The target was a META domain-containing protein from Ignavibacteriota.

Target sequence: MLKYFFISVLFFNITYSQTSIDKIINESWVLTKQEFFSSLKTEDFEKREAMGYSGFVIVDTLNSNIVEIGYFFNSEGIQSMRGISNKNKSEKDSKKLYDFLYSSIKELLGKPISENEMLGSKIIQWKNKNTKIFINYNSETCMLSILK

Starting minibinder sequence: DEEDEELREELREYIKELNEELDEAFEEKAEKLKNPDLYEKLRKEKDEFIRYMKKELEKEKDGESAKERFKEYKPQFILQVLFFYFR

Structure prediction before any mutation:
Amino acid sequence: MLKYFFISVLFFNITYSQTSIDKIINESWVLTKQEFFSSLKTEDFEKREAMGYSGFVIVDTLNSNIVEIGYFFNSEGIQSMRGISNKNKSEKDSKKLYDFLYSSIKELLGKPISENEMLGSKIIQWKNKNTKIFINYNSETCMLSILK
Amino acid sequence: DEEDEELREELREYIKELNEELDEAFEEKAEKLKNPDLYEKLRKEKDEFIRYMKKELEKEKDGESAKERFKEYKPQFILQVLFFYFR
Repeated sequence: MLKYFFISVLFFNITYSQTSIDKIINESWVLTKQEFFSSLKTEDFEKREAMGYSGFVIVDTLNSNIVEIGYFFNSEGIQSMRGISNKNKSEKDSKKLYDFLYSSIKELLGKPISENEMLGSKIIQWKNKNTKIFINYNSETCMLSILK
Repeated sequence: DEEDEELREELREYIKELNEELDEAFEEKAEKLKNPDLYEKLRKEKDEFIRYMKKELEKEKDGESAKERFKEYKPQFILQVLFFYFR
């Protein structure tokens, strides 16, 4: 039946989007910086270093959002932070990413433990096992932070 | 109580030191960015986040809770630096 095929395709798309965020949020933290670097399948990444942390940023697509995804390691080479941000700093891209991340994480983890608004900014927090998850959203930037 | 206020003052000093460290990092890299409009926007975002963080930490029931909560905010500043200021 064509009607049921359409429903299956729609459900399939929703599942793929949630799985991608679910994977990034729940991916293992055990790989060291060197092991993670050896596992990278793309050569199109940027190394970054600041304040005792170092890691890698790649450009990717997340549910039609062009994003930067970062994986960062402390001074001992242990992964401690991940980030996702809209690559193009614009109100349109920031809002598009925010709407997707908020709804996807809420579906995955339920109601956030805090949700605060300031002039032009929103900061939203969840807890997931041993990690904390934040969205920091304003008119140019939406940044998801996953902290160990 | 006196111990609680001492812990909160210690935390306020940590936030001040963090903000100064971030300002120094931004100044050091401002020359490399050669984009003063973007730099000023990022500095403004940092200042807004620090004001938000201070407000939320004052809502904590005591200084120990505030210090534990602060550990969640510091890495977020580091991520902003790693994503924006060192590109």

All structures and binding effects described here were computed, and none were measured.

The Gln80Glu/Leu82Glu mutant was a far poorer predicted binder than the starting design. In the binder's third helix, Gln80 had rested on target Met143, while Leu82 lay against target Arg48, Glu49, Ala50 and Phe72. The mutant could not be placed reliably on the target. Burying carboxylates against largely nonpolar surfaces was probably costly, although the two edits were not separated.

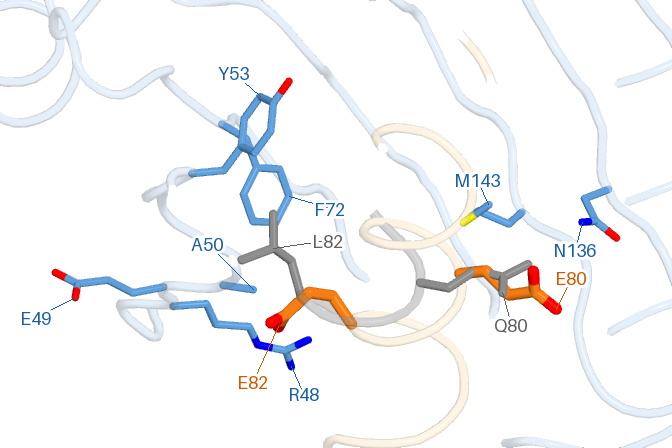
Leu82Glu and Gln80Glu near target Arg48, Phe72 and Met143, with old side chains gray, new ones orange and target residues blue. Each close-up shows one of several predicted models, with close polar atoms joined by dashes; a bond that most other predictions lack is treated as absent in the text.

Tyr52Phe, in the second helix, was predicted to be advantageous and was carried forward. Both rings touched target Met118 and Ile123, and binder Phe84 gained a contact with target Ser85. Removing the hydroxyl may have suited the two hydrophobic neighbors, which offered it little hydrogen bonding.

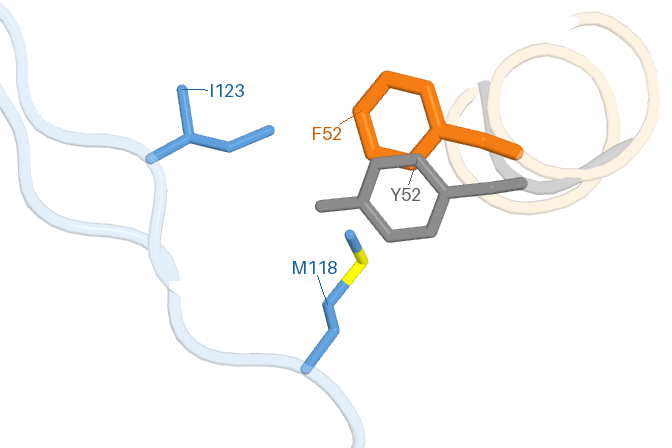
Tyr52Phe beside target Met118 and Ile123, with the old binder laid onto the new pose.

With Gln80Tyr/Phe84His, the modelled interaction got stronger, and this mutant became the best design so far. Tyr80 lay on target Met143, as the glutamine had. His84 stayed against target Lys89 and Thr141 but no longer reached Ser85. An aromatic ring may have covered the methionine better, or histidine may have suited its polar surroundings better than phenylalanine.

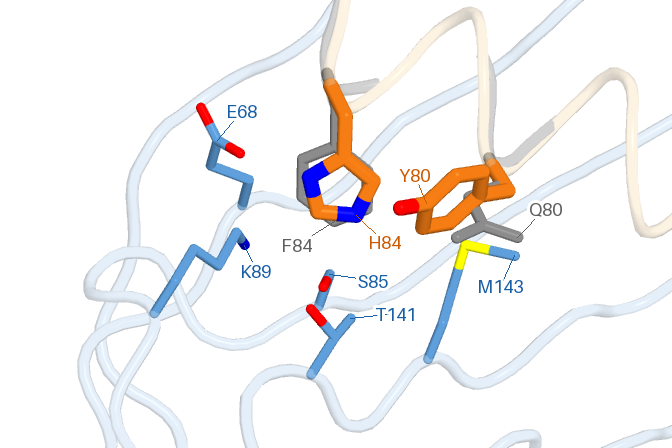
Phe84His and Gln80Tyr near target Ser85, Lys89, Thr141 and Met143.

The predicted effect of Phe52Tyr/Leu79Arg/Arg87Asp was strongly negative, and no dependable binding mode emerged. Binder Leu79 had sat among target Phe72, Met81, Met143 and Ser145, a mostly hydrophobic site ill suited to a long, charged arginine. The mutant also restored the less favored tyrosine at 52 and reversed the charge of binder Arg87, which had formed a salt bridge with target Glu68. Each edit could have contributed.

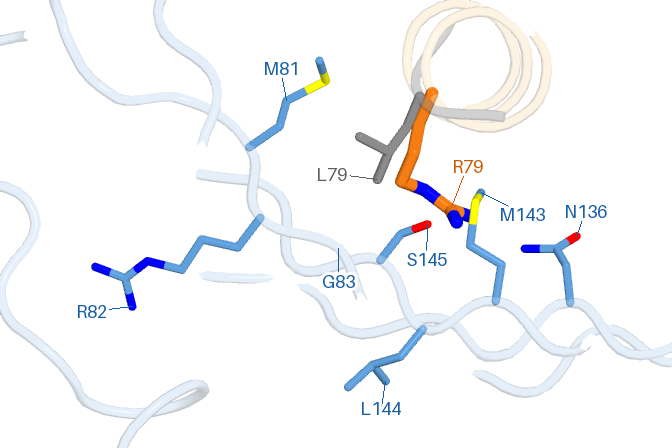
Leu79Arg near target Met81, Met143 and Ser145, with the mutant laid onto the earlier design's pose.

Leu82Ser/Phe83Tyr was predicted to be highly damaging. Binder Phe83 had lain across the target's strands, touching Glu68, Ile69, Gly70, Phe72, Gly83 and Ser85, and the backbones of binder residues 82 and 83 had hydrogen-bonded to target Arg48. The mutant's position on the target was uncertain. Serine removed nonpolar surface, while the tyrosine hydroxyl may have found no room in a closely fitted site.

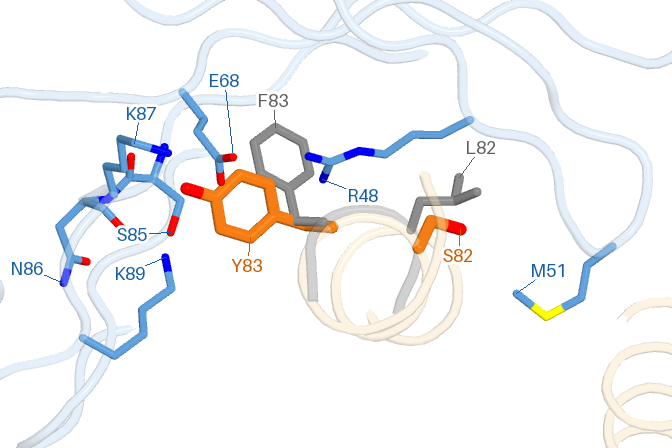
Phe83Tyr and Leu82Ser near target Arg48, Glu68 and Ser85, with the mutant laid onto the earlier design's pose.

Glu48Pro/Tyr73Met/Gln76Glu made the modelled interaction much weaker, leaving no well-defined complex. Of these binder residues, only Gln76 had touched the target consistently, resting on Phe134 and hydrogen-bonding to Asn136. Glutamate put a charge beside that aromatic ring, and proline could have distorted the second helix, so the cause may have lain in the interface or in the fold.

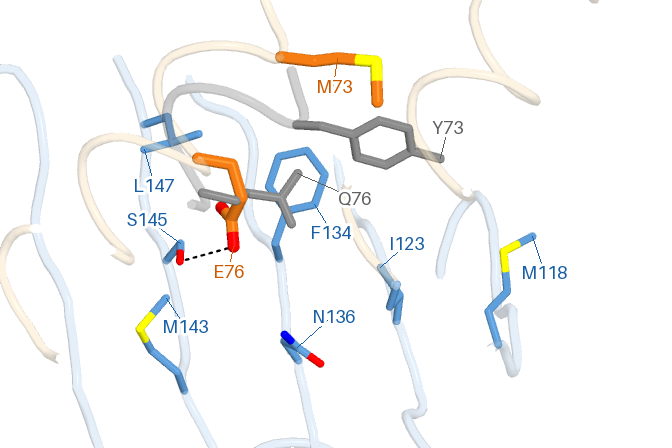
Gln76Glu and Tyr73Met near target Met118, Phe134 and Asn136.

Phe83Gly alone gave a far poorer predicted binder, with no trustworthy placement. The edit removed the ring that had covered target Gly70, Phe72 and Gly83. Glycines in a strand leave a hollow that a partner's large side chain can fill, so Phe83 probably served as an anchor. Glycine may also have loosened the end of the binder's helix.

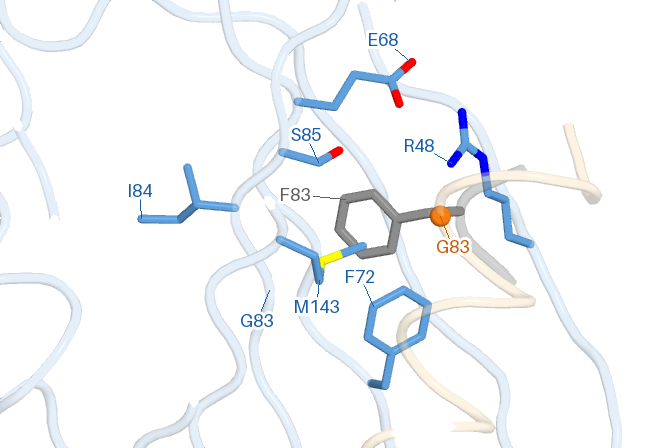
Phe83Gly near target Glu68, Phe72, Gly83 and Ser85.

For Glu72Asn/Pro75Gly/Gln76Ile, all in the third helix, the predicted effect was positive, and the three edits were retained. Asn72 replaced a salt bridge to target Lys132 with a hydrogen bond and stayed on Phe134. Gly75 only grazed target Leu147, where the proline had rested. Ile76 gave up the hydrogen bond to target Asn136 but touched both Met118 and Phe134.

Elsewhere, binder Leu22 met target Met51 and binder Phe49 met target Met118 and Leu119, while binder Phe52 left Ile123 and Arg87 lost its salt bridge. Broader hydrophobic contact plausibly outweighed the losses, though no single edit could be credited.

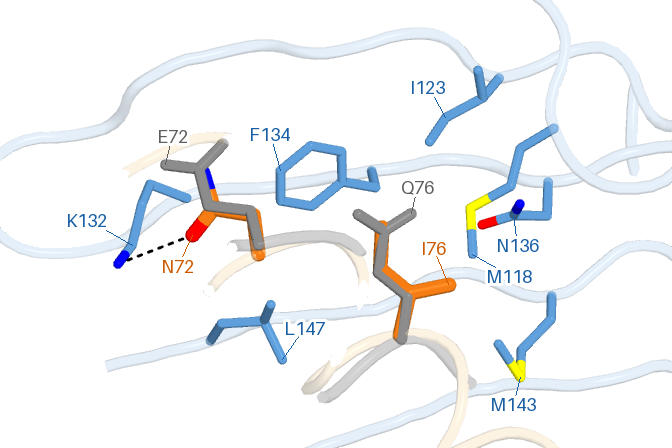
Gln76Ile and Glu72Asn near target Met118, Lys132, Phe134 and Asn136.

Phe26Met/Phe77Leu/Val81Leu was predicted to be tolerated, but brought no gain and was not kept. Binder Phe26, in the first helix, and Val81 had touched target Met51, and Phe77 had brushed Met118 and Leu119. None of the replacements held a steady contact. New contacts from binder Glu21 to Met51 and from Phe52 to Leu119 may have compensated.

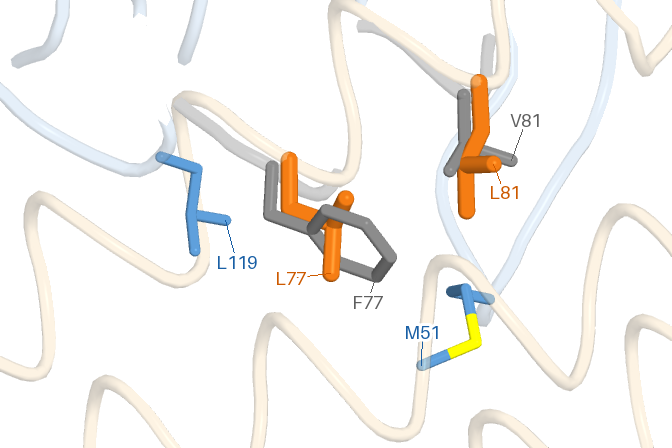
Phe77Leu and Val81Leu near target Met51 and Leu119.

Ile78Val/Leu82Trp left the modelled interaction about as strong as that of the best design so far. Val78 kept target Met51 and Tyr53 but lost Met81. Trp82 spread beyond the leucine's footprint to target Arg48, Met51, Tyr53 and Ser54, while binder Phe83 lost its backbone hydrogen bond to Arg48. Gains and losses may have cancelled, and neither edit was retained.

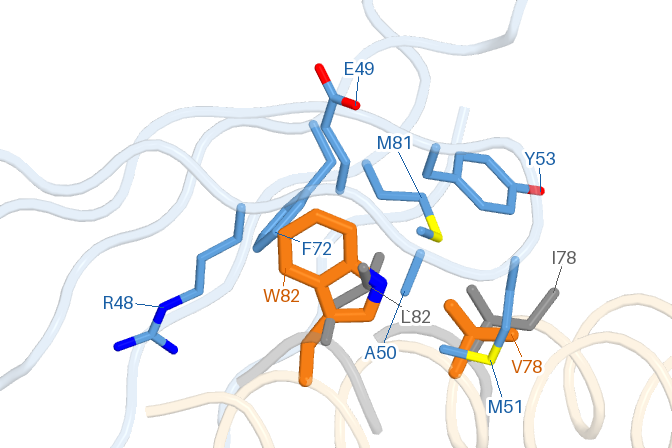
Leu82Trp and Ile78Val near target Arg48, Met51, Tyr53 and Met81.

The predicted effect of Leu82Ser on its own was neutral, so leucine stayed. Serine lost target Glu49 and Ala50 but preserved the contact with Phe72 and the backbone hydrogen bond to Arg48, which needs no particular side chain. This pointed to Phe83Tyr as the likelier problem in Leu82Ser/Phe83Tyr, although the binder had since changed elsewhere.

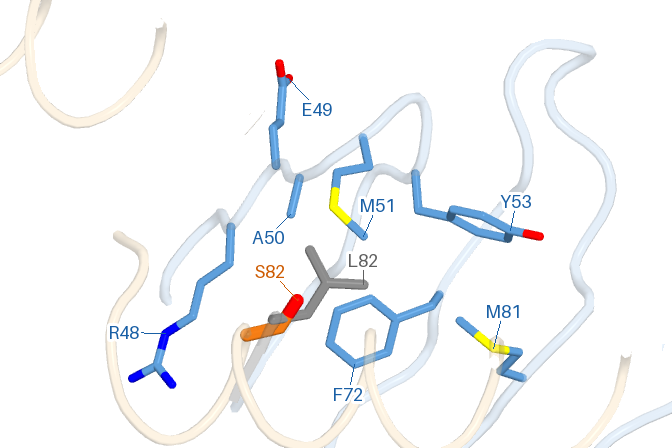
Leu82Ser near target Arg48, Glu49, Ala50 and Phe72.

His84Asn/Phe86Leu yielded a better predicted binder, which became the best design so far. His84 had only skimmed target Lys89 and Thr141, whereas Asn84 hydrogen-bonded to Thr141, and binder Tyr80 also reached that threonine. In the terminal loop, Leu86 kept the contact with target Ala50. A short amide paired with the threonine hydroxyl offered a plausible explanation, but the leucine's share was unknown.

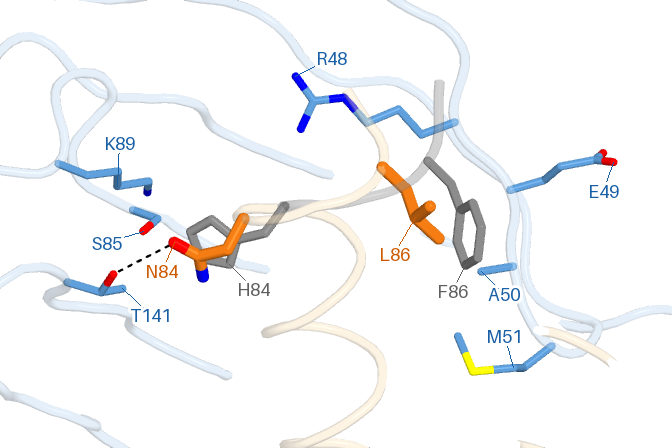
Phe86Leu and His84Asn near target Ala50, Lys89 and Thr141.

The modelled interaction got weaker with Phe26Ala. Alanine did not reach target Met51, and binder Tyr80 lost target Thr141. Methionine at 26 had also lacked the Met51 contact, yet had been tolerated alongside other edits. A large nonpolar side chain here may therefore have mattered partly by supporting the binder's own helices.

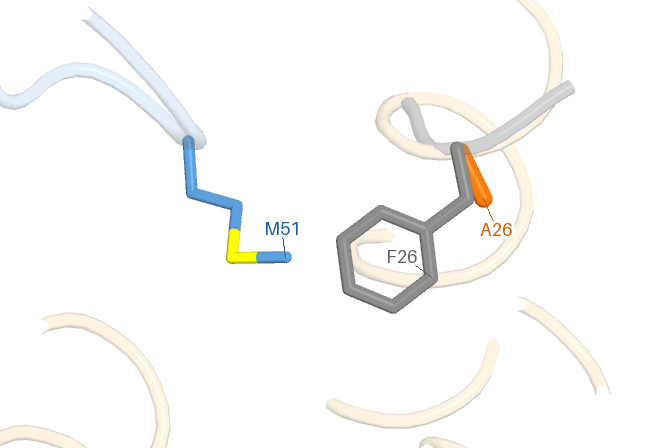
Phe26Ala beside target Met51.

Phe26Arg was predicted to be severely damaging. Arg26 found no steady partner, and binder Leu22 also left target Met51, which binder Glu21 now touched. Binder Lys41 formed a salt bridge with target Glu140, but binder Glu45 approached the same acid. These scattered changes suggested that a charge at this nonpolar position had shifted the binder's helices or its seating on the target.

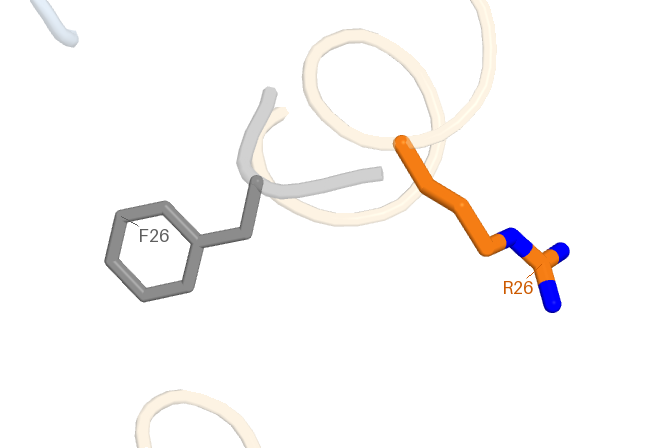
Phe26Arg, with the old binder laid onto the new pose and no target residue close enough to be drawn.

Leu82Phe had a positive predicted effect and was carried forward. Phenylalanine preserved the backbone hydrogen bond to target Arg48 and all the leucine's contacts, and added target Met51 and Tyr53, although binder Phe83 lost target Gly70. Since serine had matched leucine, this site apparently did not require bulk but could reward a ring reaching these further residues. Tryptophan had reached them without a net gain, perhaps because it was too large or was paired with Ile78Val.

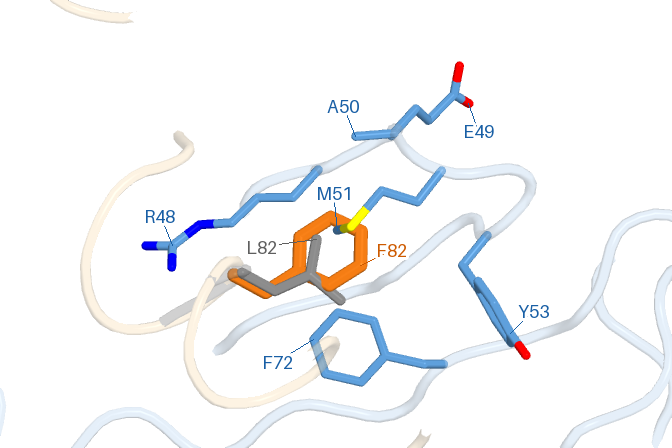
Leu82Phe near target Arg48, Met51, Tyr53 and Phe72.

Arg87Lys, at the binder's C terminus, was predicted to make little difference and was not adopted. The arginine had been close to the like charges of target Arg48 and Lys87. The lysine formed a salt bridge with target Glu68 but approached target Lys89, so attraction and repulsion may have balanced.

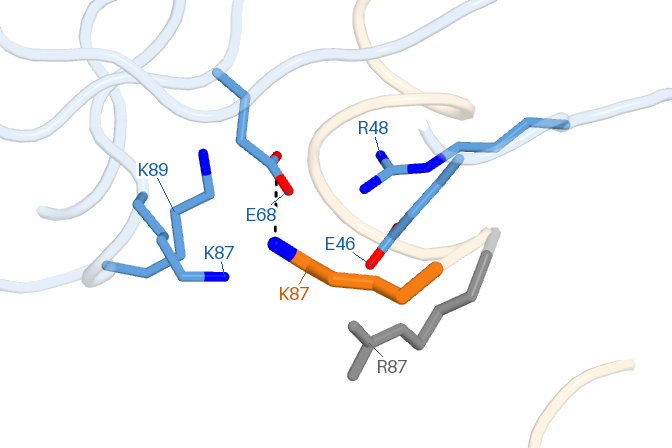
Arg87Lys near target Arg48, Glu68, Lys87 and Lys89.

Glu48Ala gave neither a better nor a poorer predicted binder and was set aside. Both side chains made only glancing contact with target Leu119, and binder Phe77 lost its contact with that leucine. This second-helix position appeared peripheral enough to accept another helix-compatible residue.

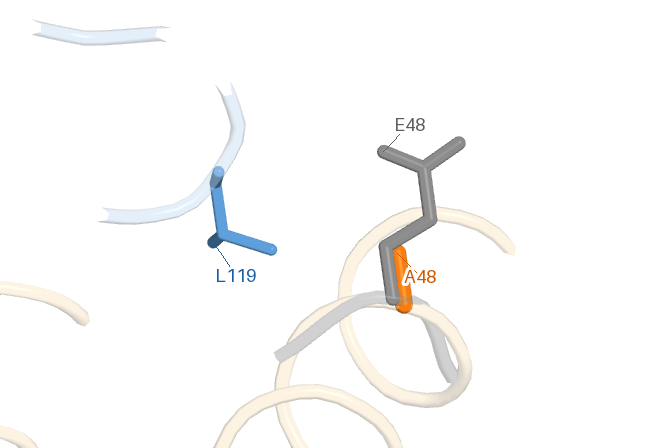
Glu48Ala beside target Leu119.

With Glu21Gly, the modelled interaction was essentially unchanged, and the glutamate was kept. Neither residue at this first-helix position touched the target consistently, so there was little at the interface to lose.

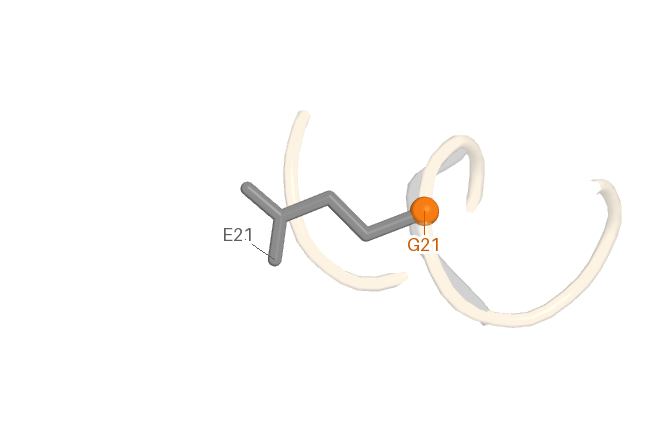
Glu21Gly, with no target residue close enough to be drawn.

Glu56Lys/Arg87Lys was predicted to be tolerated, without improving on the best design so far. Binder residue 56, in the second helix, lay at the fringe of target Asn116 with either charge. This time the lysine at 87 only brushed target Glu46, Lys47 and Arg48 and formed no salt bridge, suggesting a mobile terminus with no fixed partner.

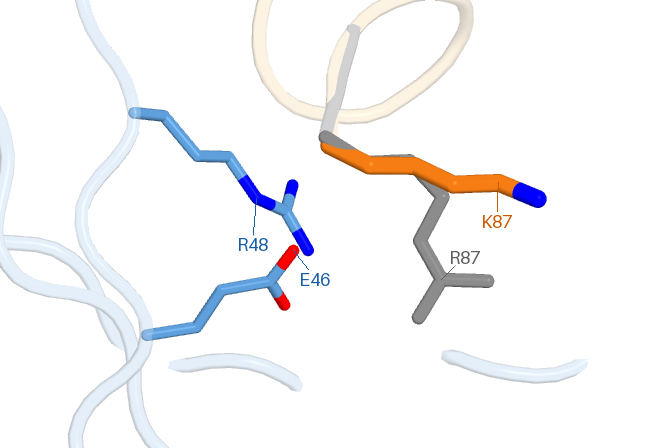
Arg87Lys near target Glu46 and Arg48.

The best design overall was the mutant that introduced Leu82Phe. It differed from the start by Tyr52Phe/Glu72Asn/Pro75Gly/Gln76Ile/Gln80Tyr/Leu82Phe/Phe84Asn/Phe86Leu and was a far better predicted binder, with a confidently modelled interface.

Final sequence: DEEDEELREELREYIKELNEELDEAFEEKAEKLKNPDLYEKLRKEKDEFIRFMKKELEKEKDGESAKERFKNYKGIFILYVFFNYLR

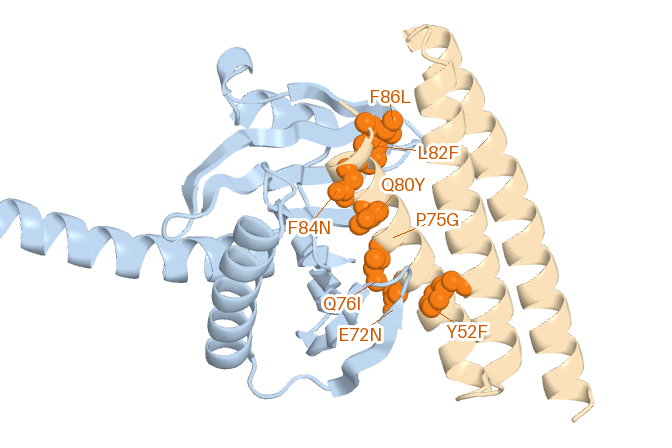
The whole final complex, with the target pale blue, the binder pale orange and side chains that differ from the start as orange spheres.

The predictions favored a largely hydrophobic third helix laid across the target's strands. Binder Phe83 was the clearest anchor, over target Phe72 and Gly83, with Leu79 beside it against target Met81 and Met143. Phenylalanine was preferred at 82, where it reached target Met51 and Tyr53 while its backbone bonded to Arg48. Around this core, the favored designs placed binder Phe52 and Ile76 against target Met118, Tyr80 on Met143 and a large nonpolar residue at 26 near Met51. They also carried a small polar residue, Asn84, at target Thr141, although the choices at 76, 80 and 84 were tested only in combinations.

The predictions argued against stripping the side chain from binder position 83 or 26, against arginine at 26, and probably against tyrosine at 83. Charges at 76, 79, 80 and 82 and proline in the second helix appeared only in combined mutants, all much poorer predicted binders, and so warranted caution. The peripheral edits Glu21Gly, Glu48Ala, Glu56Lys and Arg87Lys offered no predicted gain.